Scientist: The binder covers a surface of dTDP-4-dehydrorhamnose 3,5-epimerase from Methanosarcina siciliae HI350. What is that surface like?

The target sequence is: MEVLRCDDEIFDKFGQVYLTTACPGVVKGWHYHKIQTDNFTCIRSMMKVVLYDSRENSTAYGNIMKLFVGEKNPLIMSVPPLVYHGFKGIGTGTEYFLSVPTEPYNYSEPDKYRLSPDTDQISYDTDQIPYDTDQIPYDWVLTPGLKHG

The starting binder is: MLEKVFEKFLDSIDINSFLGNGMSIQRKVGDEKETIKVKTKKEKGKTRVTIELIYRRGDKEIKVSRSADIKDKKEIYEKAAKEMLEAIEEARR

Computed backbone of the complex, before any changes:
Amino acid sequence: MEVLRCDDEIFDKFGQVYLTTACPGVVKGWHYHKIQTDNFTCIRSMMKVVLYDSRENSTAYGNIMKLFVGEKNPLIMSVPPLVYHGFKGIGTGTEYFLSVPTEPYNYSEPDKYRLSPDTDQISYDTDQIPYDTDQIPYDWVLTPGLKHG
Amino acid sequence: MLEKVFEKFLDSIDINSFLGNGMSIQRKVGDEKETIKVKTKKEKGKTRVTIELIYRRGDKEIKVSRSADIKDKKEIYEKAAKEMLEAIEEARR
């Protein structure tokens, strides 16, 4: 299965490719970047992707977009900087989130910004990137006891 | 019949919630690629929307682009989708 080619309409440049897995029901997010564009998909199982436009000069500022992505709906999304994104596993098995962003990850000065998916709970996080205090008006319906974030 | 696969993709998109300004979605079905791009621009107190649909198969490419006031976004999406499906059918003859 082809995910992304350098001659695809949505392709700009190659930064890196990475894979994240999550158990069913786990929410990963909210994340945004200031420099990189994300090209991402779900290559196994299914996920619900939610996008929130925080770009103050955007005509879509404050809007929420939802997509179901995975084996039953194989698509790749190009998500620009300053658009929050997250995903929730909605299949019966481990979902495989695959991303091909336009920038490599900078370990000394990461281009990654986070907002908690839950106002009352902060997930454990080993990359030590702090959560912002703003909130997005979307309820993930978090399952208690899972490691969301 | 010829439009069933791409028509299902187009119908699955809630175009009213689609984020513009650099967001794109691409789907691949067999040797066919289907892309939706939405751009918005403010001009003199009005918001204009441009919807671009792109179909590729091998070295063949079909692009359909329509622009309107943002309030007509769904209407021009439906018109662009119909134009694209007709163009695909004609190209397969």
């Amino acid at each position: 299965m082809e995910v992304l080619r350098c001659d695809d309409e949505i392709f700009d440049k190659f930064g890196q490719v990475y894979l994240t897995t999550a158990c069913p029901g786990v929410v990963k997010g909210w994340h945004y970047h200031k420099i990189q564009t994300d090209n991402f998909t779900c290559i196994r199982s299914m996920m619900k992707v939610v996008l929130y436009d925080s770009r103050e000069n955007s005509t879509a500022y404050g809007n929420i977009m939802k997509l179901f992505v995975g084996e039953k709906n194989p698509l790749i999304m190009s998500v620009p900087p300053l658009v929050y994104h997250g995903f929730k596993g909605i299949g019966t098995g481990t979902e495989y989130f695959l991303s091909v962003p336009t920038e490599p990850y900078n370990y000394s000065e990461p281009d990654k910004y986070r907002l908690s998916p839950d106002t009352d709970q902060i997930s454990y996080d080993t990359d030590q990137i702090p959560y912002d205090t703003d909130q997005i008006p979307y309820d993930w319906v978090l399952t208690p006891g899972l490691k969301h974030g | 019949m010829l439009e069933k696969v791409f028509e299902k993709f187009l119908d699955s998109i809630d175009i009213n919630s689609f984020l513009g300004n650099g967001m794109s979605i691409q789907r691949k079905v067999g040797d066919e690629k289907e892309t939706i791009k939405v751009k918005t621009k403010k001009e003199k107190g009005k918001t204009r929307v441009t919807i671009e649909l792109i179909y590729r198969r091998g070295d063949k490419e079909i692009k359909v682009s329509r622009s309107a006031d943002i309030k007509d976004k769904k209407e021009i999406y439906e018109k662009a989708a119909k134009e694209m499906l007709e163009a695909i059918e004609e190209a397969r003859r």

Colleague: It combines an exposed strand edge around target I76 and S78, a hydrophobic patch including L51 and M65, and an acidic loop from D7 to E9. The structures and binding effects are all computed, and only experiments could confirm them.

Scientist: What happens with the binder mutations G22Q and R27H?

Colleague: They are predicted to diminish binding. Loop position 22 only grazes the target either way. In the first strand, H27 keeps the arginine's contact with target L75 and adds P74, but binder K28 trades its salt bridge with target E2 for one with D8. The contacts give no clear cause.

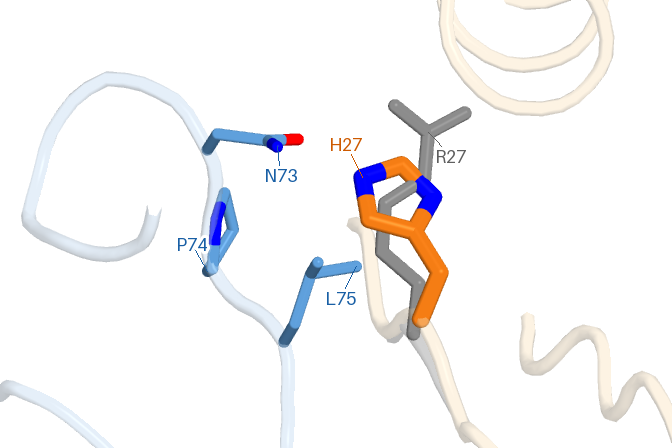
R27H near target N73, P74 and L75, with the old side chain gray, the new one orange and target residues blue. Each close-up shows one of several predicted models, with close polar atoms joined by dashes; the text follows the consensus of the predictions, so the two can differ.

Scientist: And R27E alone?

Colleague: This variant is predicted to bind more weakly than the start. E27 still rests on target L75, but binder L19 loses target L51, D53 and N63. Reversing the charge may shift how the binder sits.

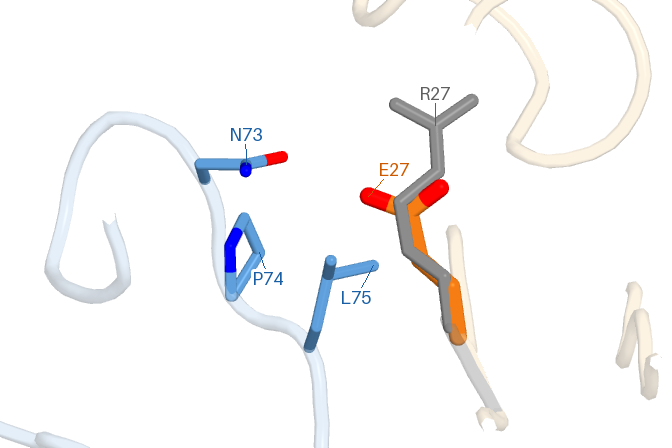
R27E beside target N73, P74 and L75.

Scientist: What about L19V, G22M, T35Y and K42S?

Colleague: Together they are predicted to diminish binding greatly. No reliable bound arrangement emerges, so the new contacts are unknown. Of the original residues, only L19 has substantial contacts, with target L51, D53, N63 and M65. Valine may be too short there, though the mutations cannot be separated.

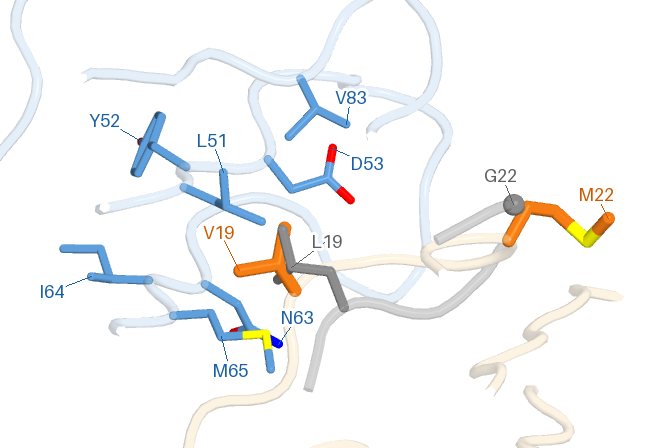
L19V and G22M, with target residues including L51, D53, N63 and M65.

Scientist: How do K28Y and G30K fare?

Colleague: The pair is predicted to boost binding, and this becomes the best design so far. K28 meets only target E2. Y28 lies against target M1, E2, V3, P74, L75 and I76, hydrogen-bonds to T41 and pairs its backbone with P74. Tyrosine plausibly suits this mostly nonpolar site, with a ring to bury and a hydroxyl for the threonine. Loop residue K30 adds only glancing contacts.

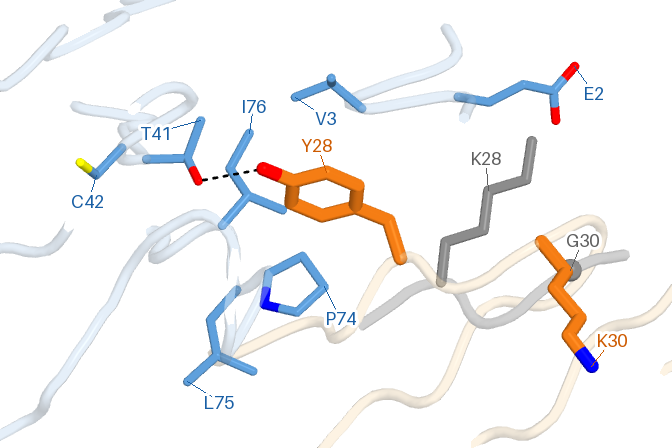
K28Y and G30K among target residues including E2, V3, T41, P74 and I76.

Scientist: Suppose that design takes Q26E and K37N?

Colleague: It is predicted to bind much more weakly. Q26 hydrogen-bonds to target D8, whereas E26 puts a negative charge beside it. In the second strand, N37 loses the lysine's salt bridge to target E9. Both probably suit the acidic loop poorly.

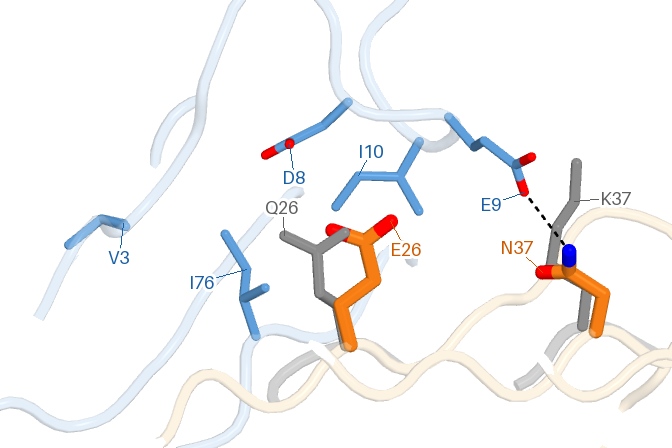
Q26E and K37N near target D8, E9, I10 and I76.

Scientist: And G20D, N21D, E61K and K63R?

Colleague: This variant is predicted to bind more tightly, so all four carry forward. Loop residues D20 and D21 keep the backbone hydrogen bonds to target R55, and D20 adds a bond to T59. In the fourth strand, K61 replaces a like-charge encounter with target E9 with a salt bridge, and R63 maintains the lysine's bridge to E9. Better charge matching is a likely explanation, although binder K37 loses its own bridge.

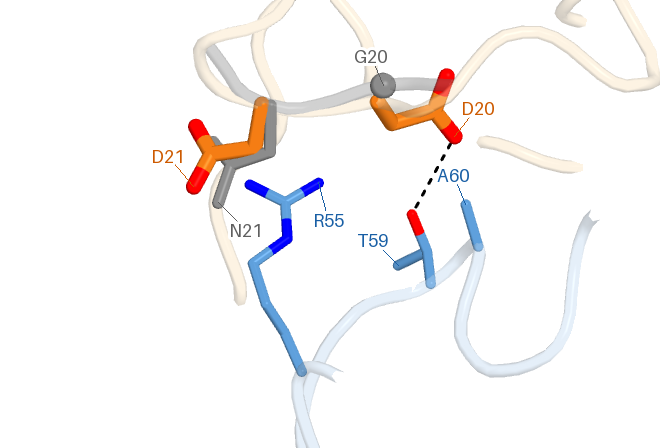
G20D and N21D beside target R55, T59 and A60.

Scientist: What do D20E, K33L and K61Y do?

Colleague: They are predicted to diminish binding sharply. The longer E20 loses the hydrogen bond to target T59. In the second strand, L33 gives up the lysine's salt bridge to target D8 and its bond to the E2 backbone. Y61 offers target E9 a hydrogen bond in place of a bridge. Any of these could contribute.

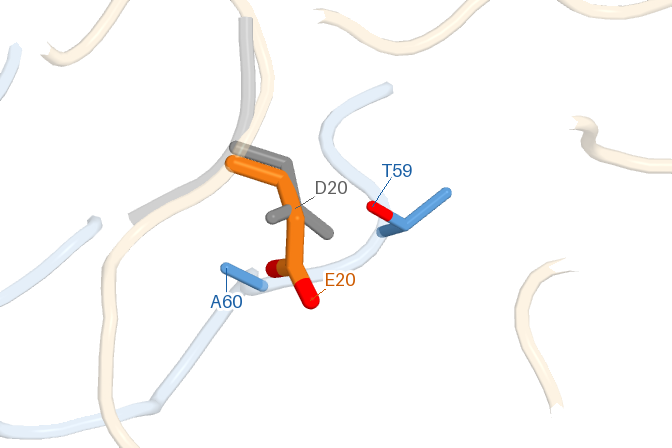
D20E next to target T59 and A60.

Scientist: How about K33Y by itself?

Colleague: It is predicted to bind more weakly than the best design so far. Y33 hydrogen-bonds to both the backbone and side chain of target E2, but the bridge to D8 disappears, as does binder R56's bridge to target D7. With leucine also losing the D8 bridge, this suggests that positive charge matters here.

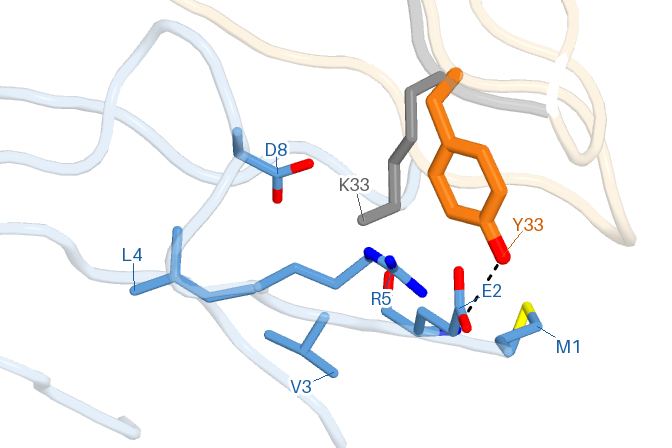
K33Y near target E2, R5 and D8.

Scientist: And K37R?

Colleague: That mutation is predicted to boost binding, and it is kept. K37 only brushes target E9 in this background, while R37 lies against it, and binder I25 gains target M77. Arginine's reach may help, but binder R63 loses its bridge to E9, so the contacts explain the gain only partly.

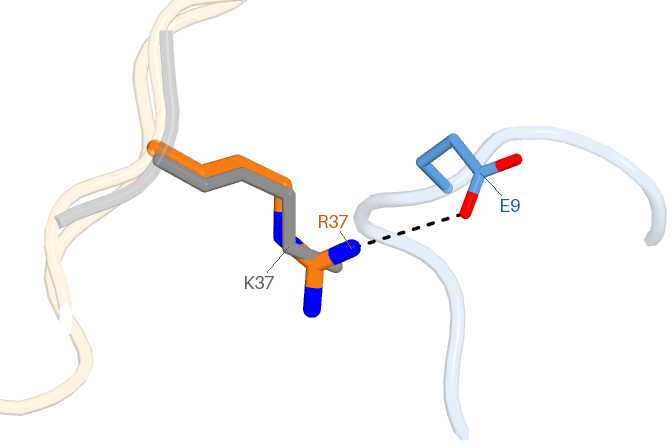
K37R beside target E9.

Scientist: What comes of S24E, Q26H and R37S?

Colleague: The variant is predicted to bind far more weakly. E24 and H26 preserve backbone pairing with target S78 and I76, but H26 loses target D8, and the short S37 no longer reaches E9. The binder also becomes more negative, probably a drawback near this loop.

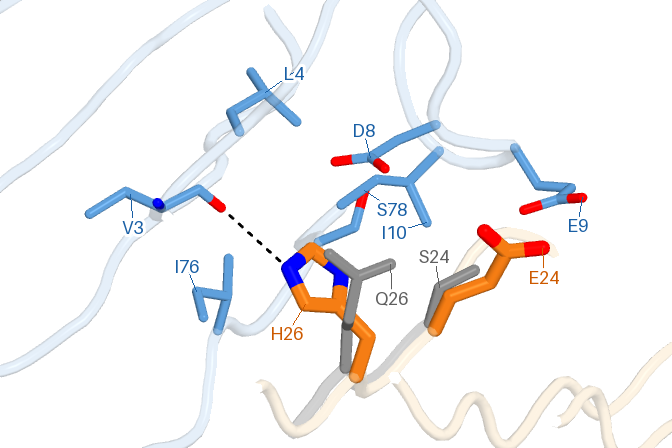
Q26H and S24E, with target residues including D8, I10, I76 and S78.

Scientist: And Y28E, K33L and I70M?

Colleague: These are predicted to diminish binding severely. E28 gives up the tyrosine's broad packing and, although it bonds to the backbone of target E2, sits near that residue's like charge. L33 again loses the bridge to target D8, while loop residue M70 touches target T59 just as isoleucine does. The first two look the likelier causes.

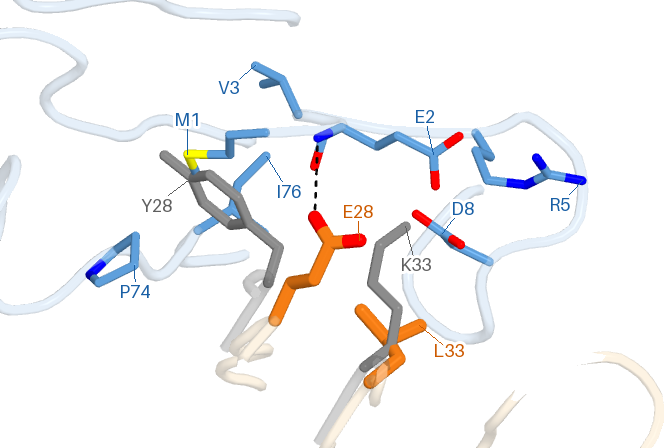
Y28E and K33L among target residues including E2, V3, D8, P74 and I76.

Scientist: What does Q26R do alone?

Colleague: It is predicted to diminish binding greatly. R26 forms a salt bridge with target D8 and bonds to the V3 backbone, but leaves I10. Binder I25 also loses target L75, and binder Y28 and K33 each lose a contact with target E2. The larger side chain may disturb its neighbors, outweighing the matching charge.

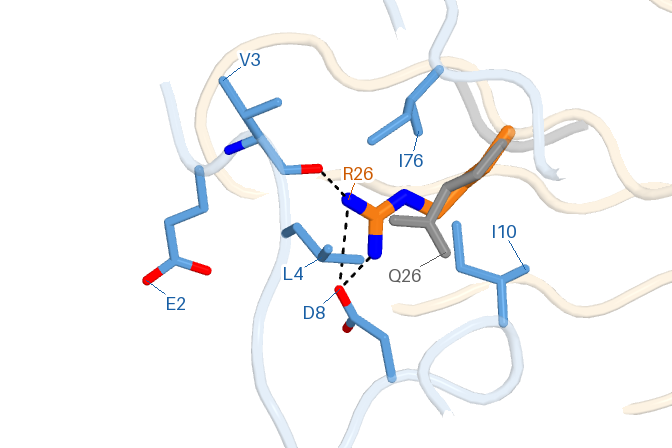
Q26R near target V3, D8, I10 and I76.

Scientist: How about S17R, L19N and M23W in the binder's loop?

Colleague: That variant is predicted to bind much more weakly. Position 17 stays peripheral. The polar N19 abandons all of leucine's contacts and touches only target A60. W23 keeps target L51 and V79, loses M77 and adds M65, P80 and V83. Losing the leucine may cost more than the ring supplies, or the ring itself may fit poorly.

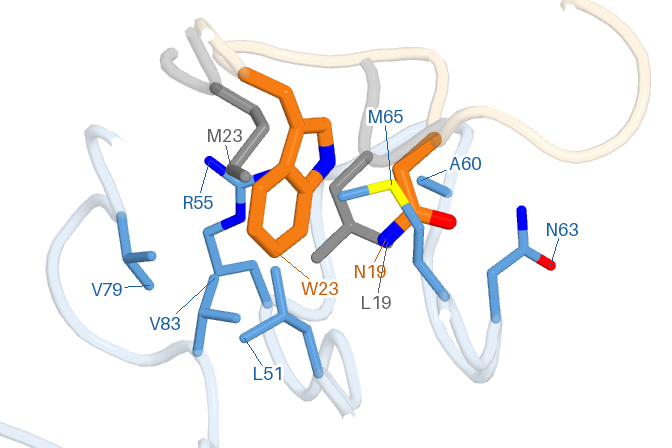
M23W and L19N, with target residues including L51, A60, M65 and V83.

Scientist: And L2I, E34L and R37K?

Colleague: They are predicted to boost binding, making this the best design so far. Helix position 2 and strand position 34 have no lasting target contact before or after. K37 adds a salt bridge and a backbone hydrogen bond to the arginine's packing on target E9, and binder R27 gains bonds to target N73 and P74. Since K37R alone is also favored earlier, lysine is not necessarily superior, and the other mutations may act indirectly.

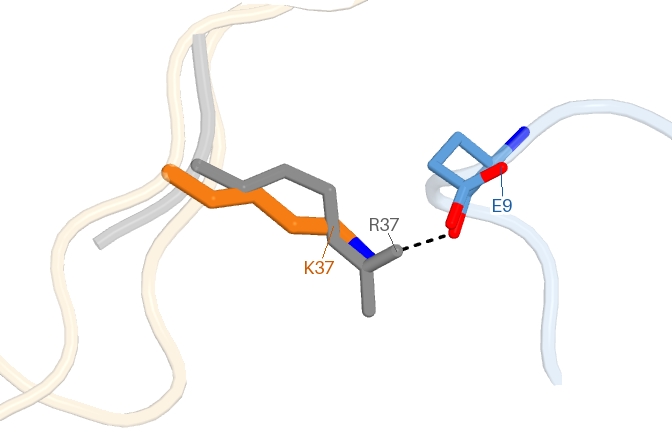
R37K beside target E9.

Scientist: What about F18N, D21E and R56K?

Colleague: This variant is predicted to bind far more weakly. N18 still touches target M65, but asparagine is a less natural partner for methionine than phenylalanine is. E21 keeps the backbone bond to target R55, though binder D20 loses its own. In the third strand, K56 retains bridges to target D7 and D8 but stops packing against D7. Several small losses may add up.

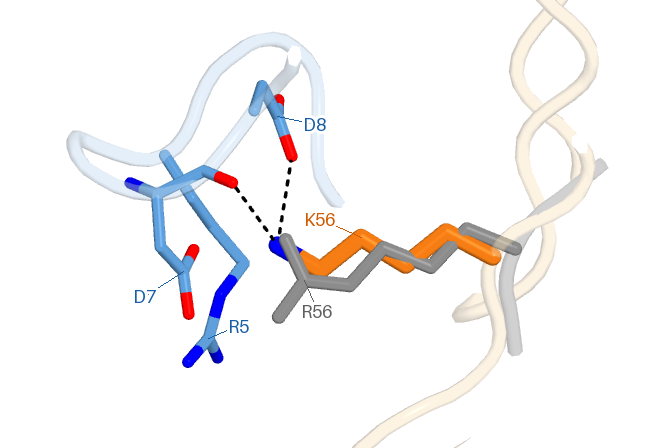
R56K near target R5, D7 and D8.

Scientist: And M23Y with Q26H?

Colleague: They are predicted to diminish binding markedly. Y23 keeps target L51 and M65 and adds P80. H26 touches target D8 without glutamine's hydrogen bond, while binder I25 loses target M77 and binder Y28 loses backbone pairing with target P74. Either ring may unsettle the paired strands.

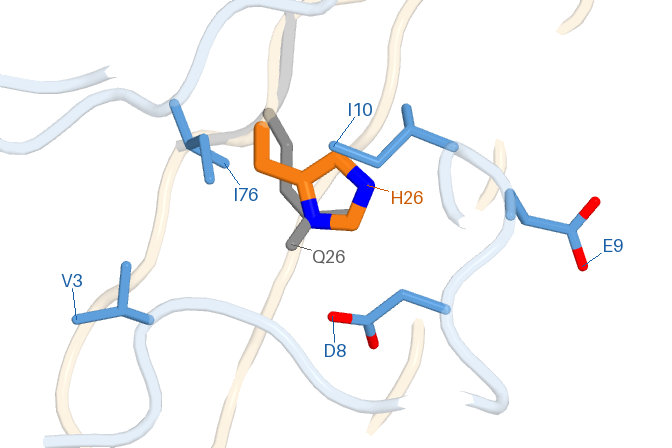
Q26H near target D8, I10 and I76.

Scientist: Which design comes out best overall?

Colleague: The one carrying L2I, G20D, N21D, K28Y, G30K, E34L, E61K and K63R, with position 37 back at lysine. It is predicted to bind much more tightly than the start, with a confidently modelled interface.

Its sequence is: MIEKVFEKFLDSIDINSFLDDGMSIQRYVKDEKLTIKVKTKKEKGKTRVTIELIYRRGDKKIRVSRSADIKDKKEIYEKAAKEMLEAIEEARR

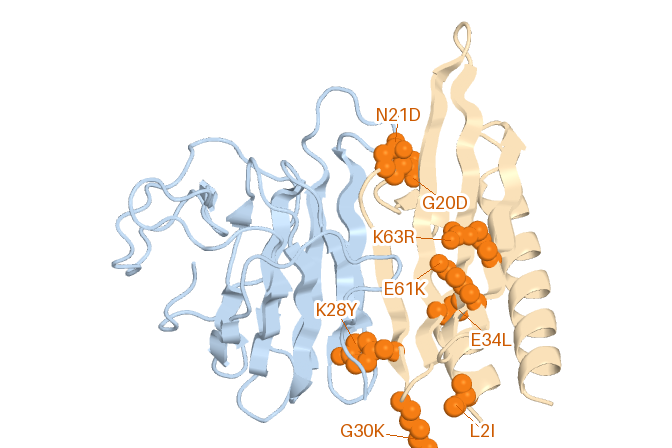
The final complex, with the target pale blue, the binder pale orange and side chains that differ from the start as orange spheres.

Scientist: So what does this target want from a binder?

Colleague: The predictions favor a binder strand whose S24, Q26 and Y28 pair with the backbone of target S78, I76 and P74. It works best with compact, neutral glutamine at 26, arginine at 27 and tyrosine at 28. Binder F18, L19, M23 and I25 supply nonpolar side chains for the patch around target L51 and M65, while D20 bonds to target R55 and T59. Positive side chains at binder 33, 37, 56, 61 and 63 meet the acidic loop.

The predictions disfavor acids at binder 26 to 28, arginine at 26 and loss of charge at 33. Small or polar replacements at 18 and 19, and rings at 23 and 26, also look risky, though they appear only alongside other mutations.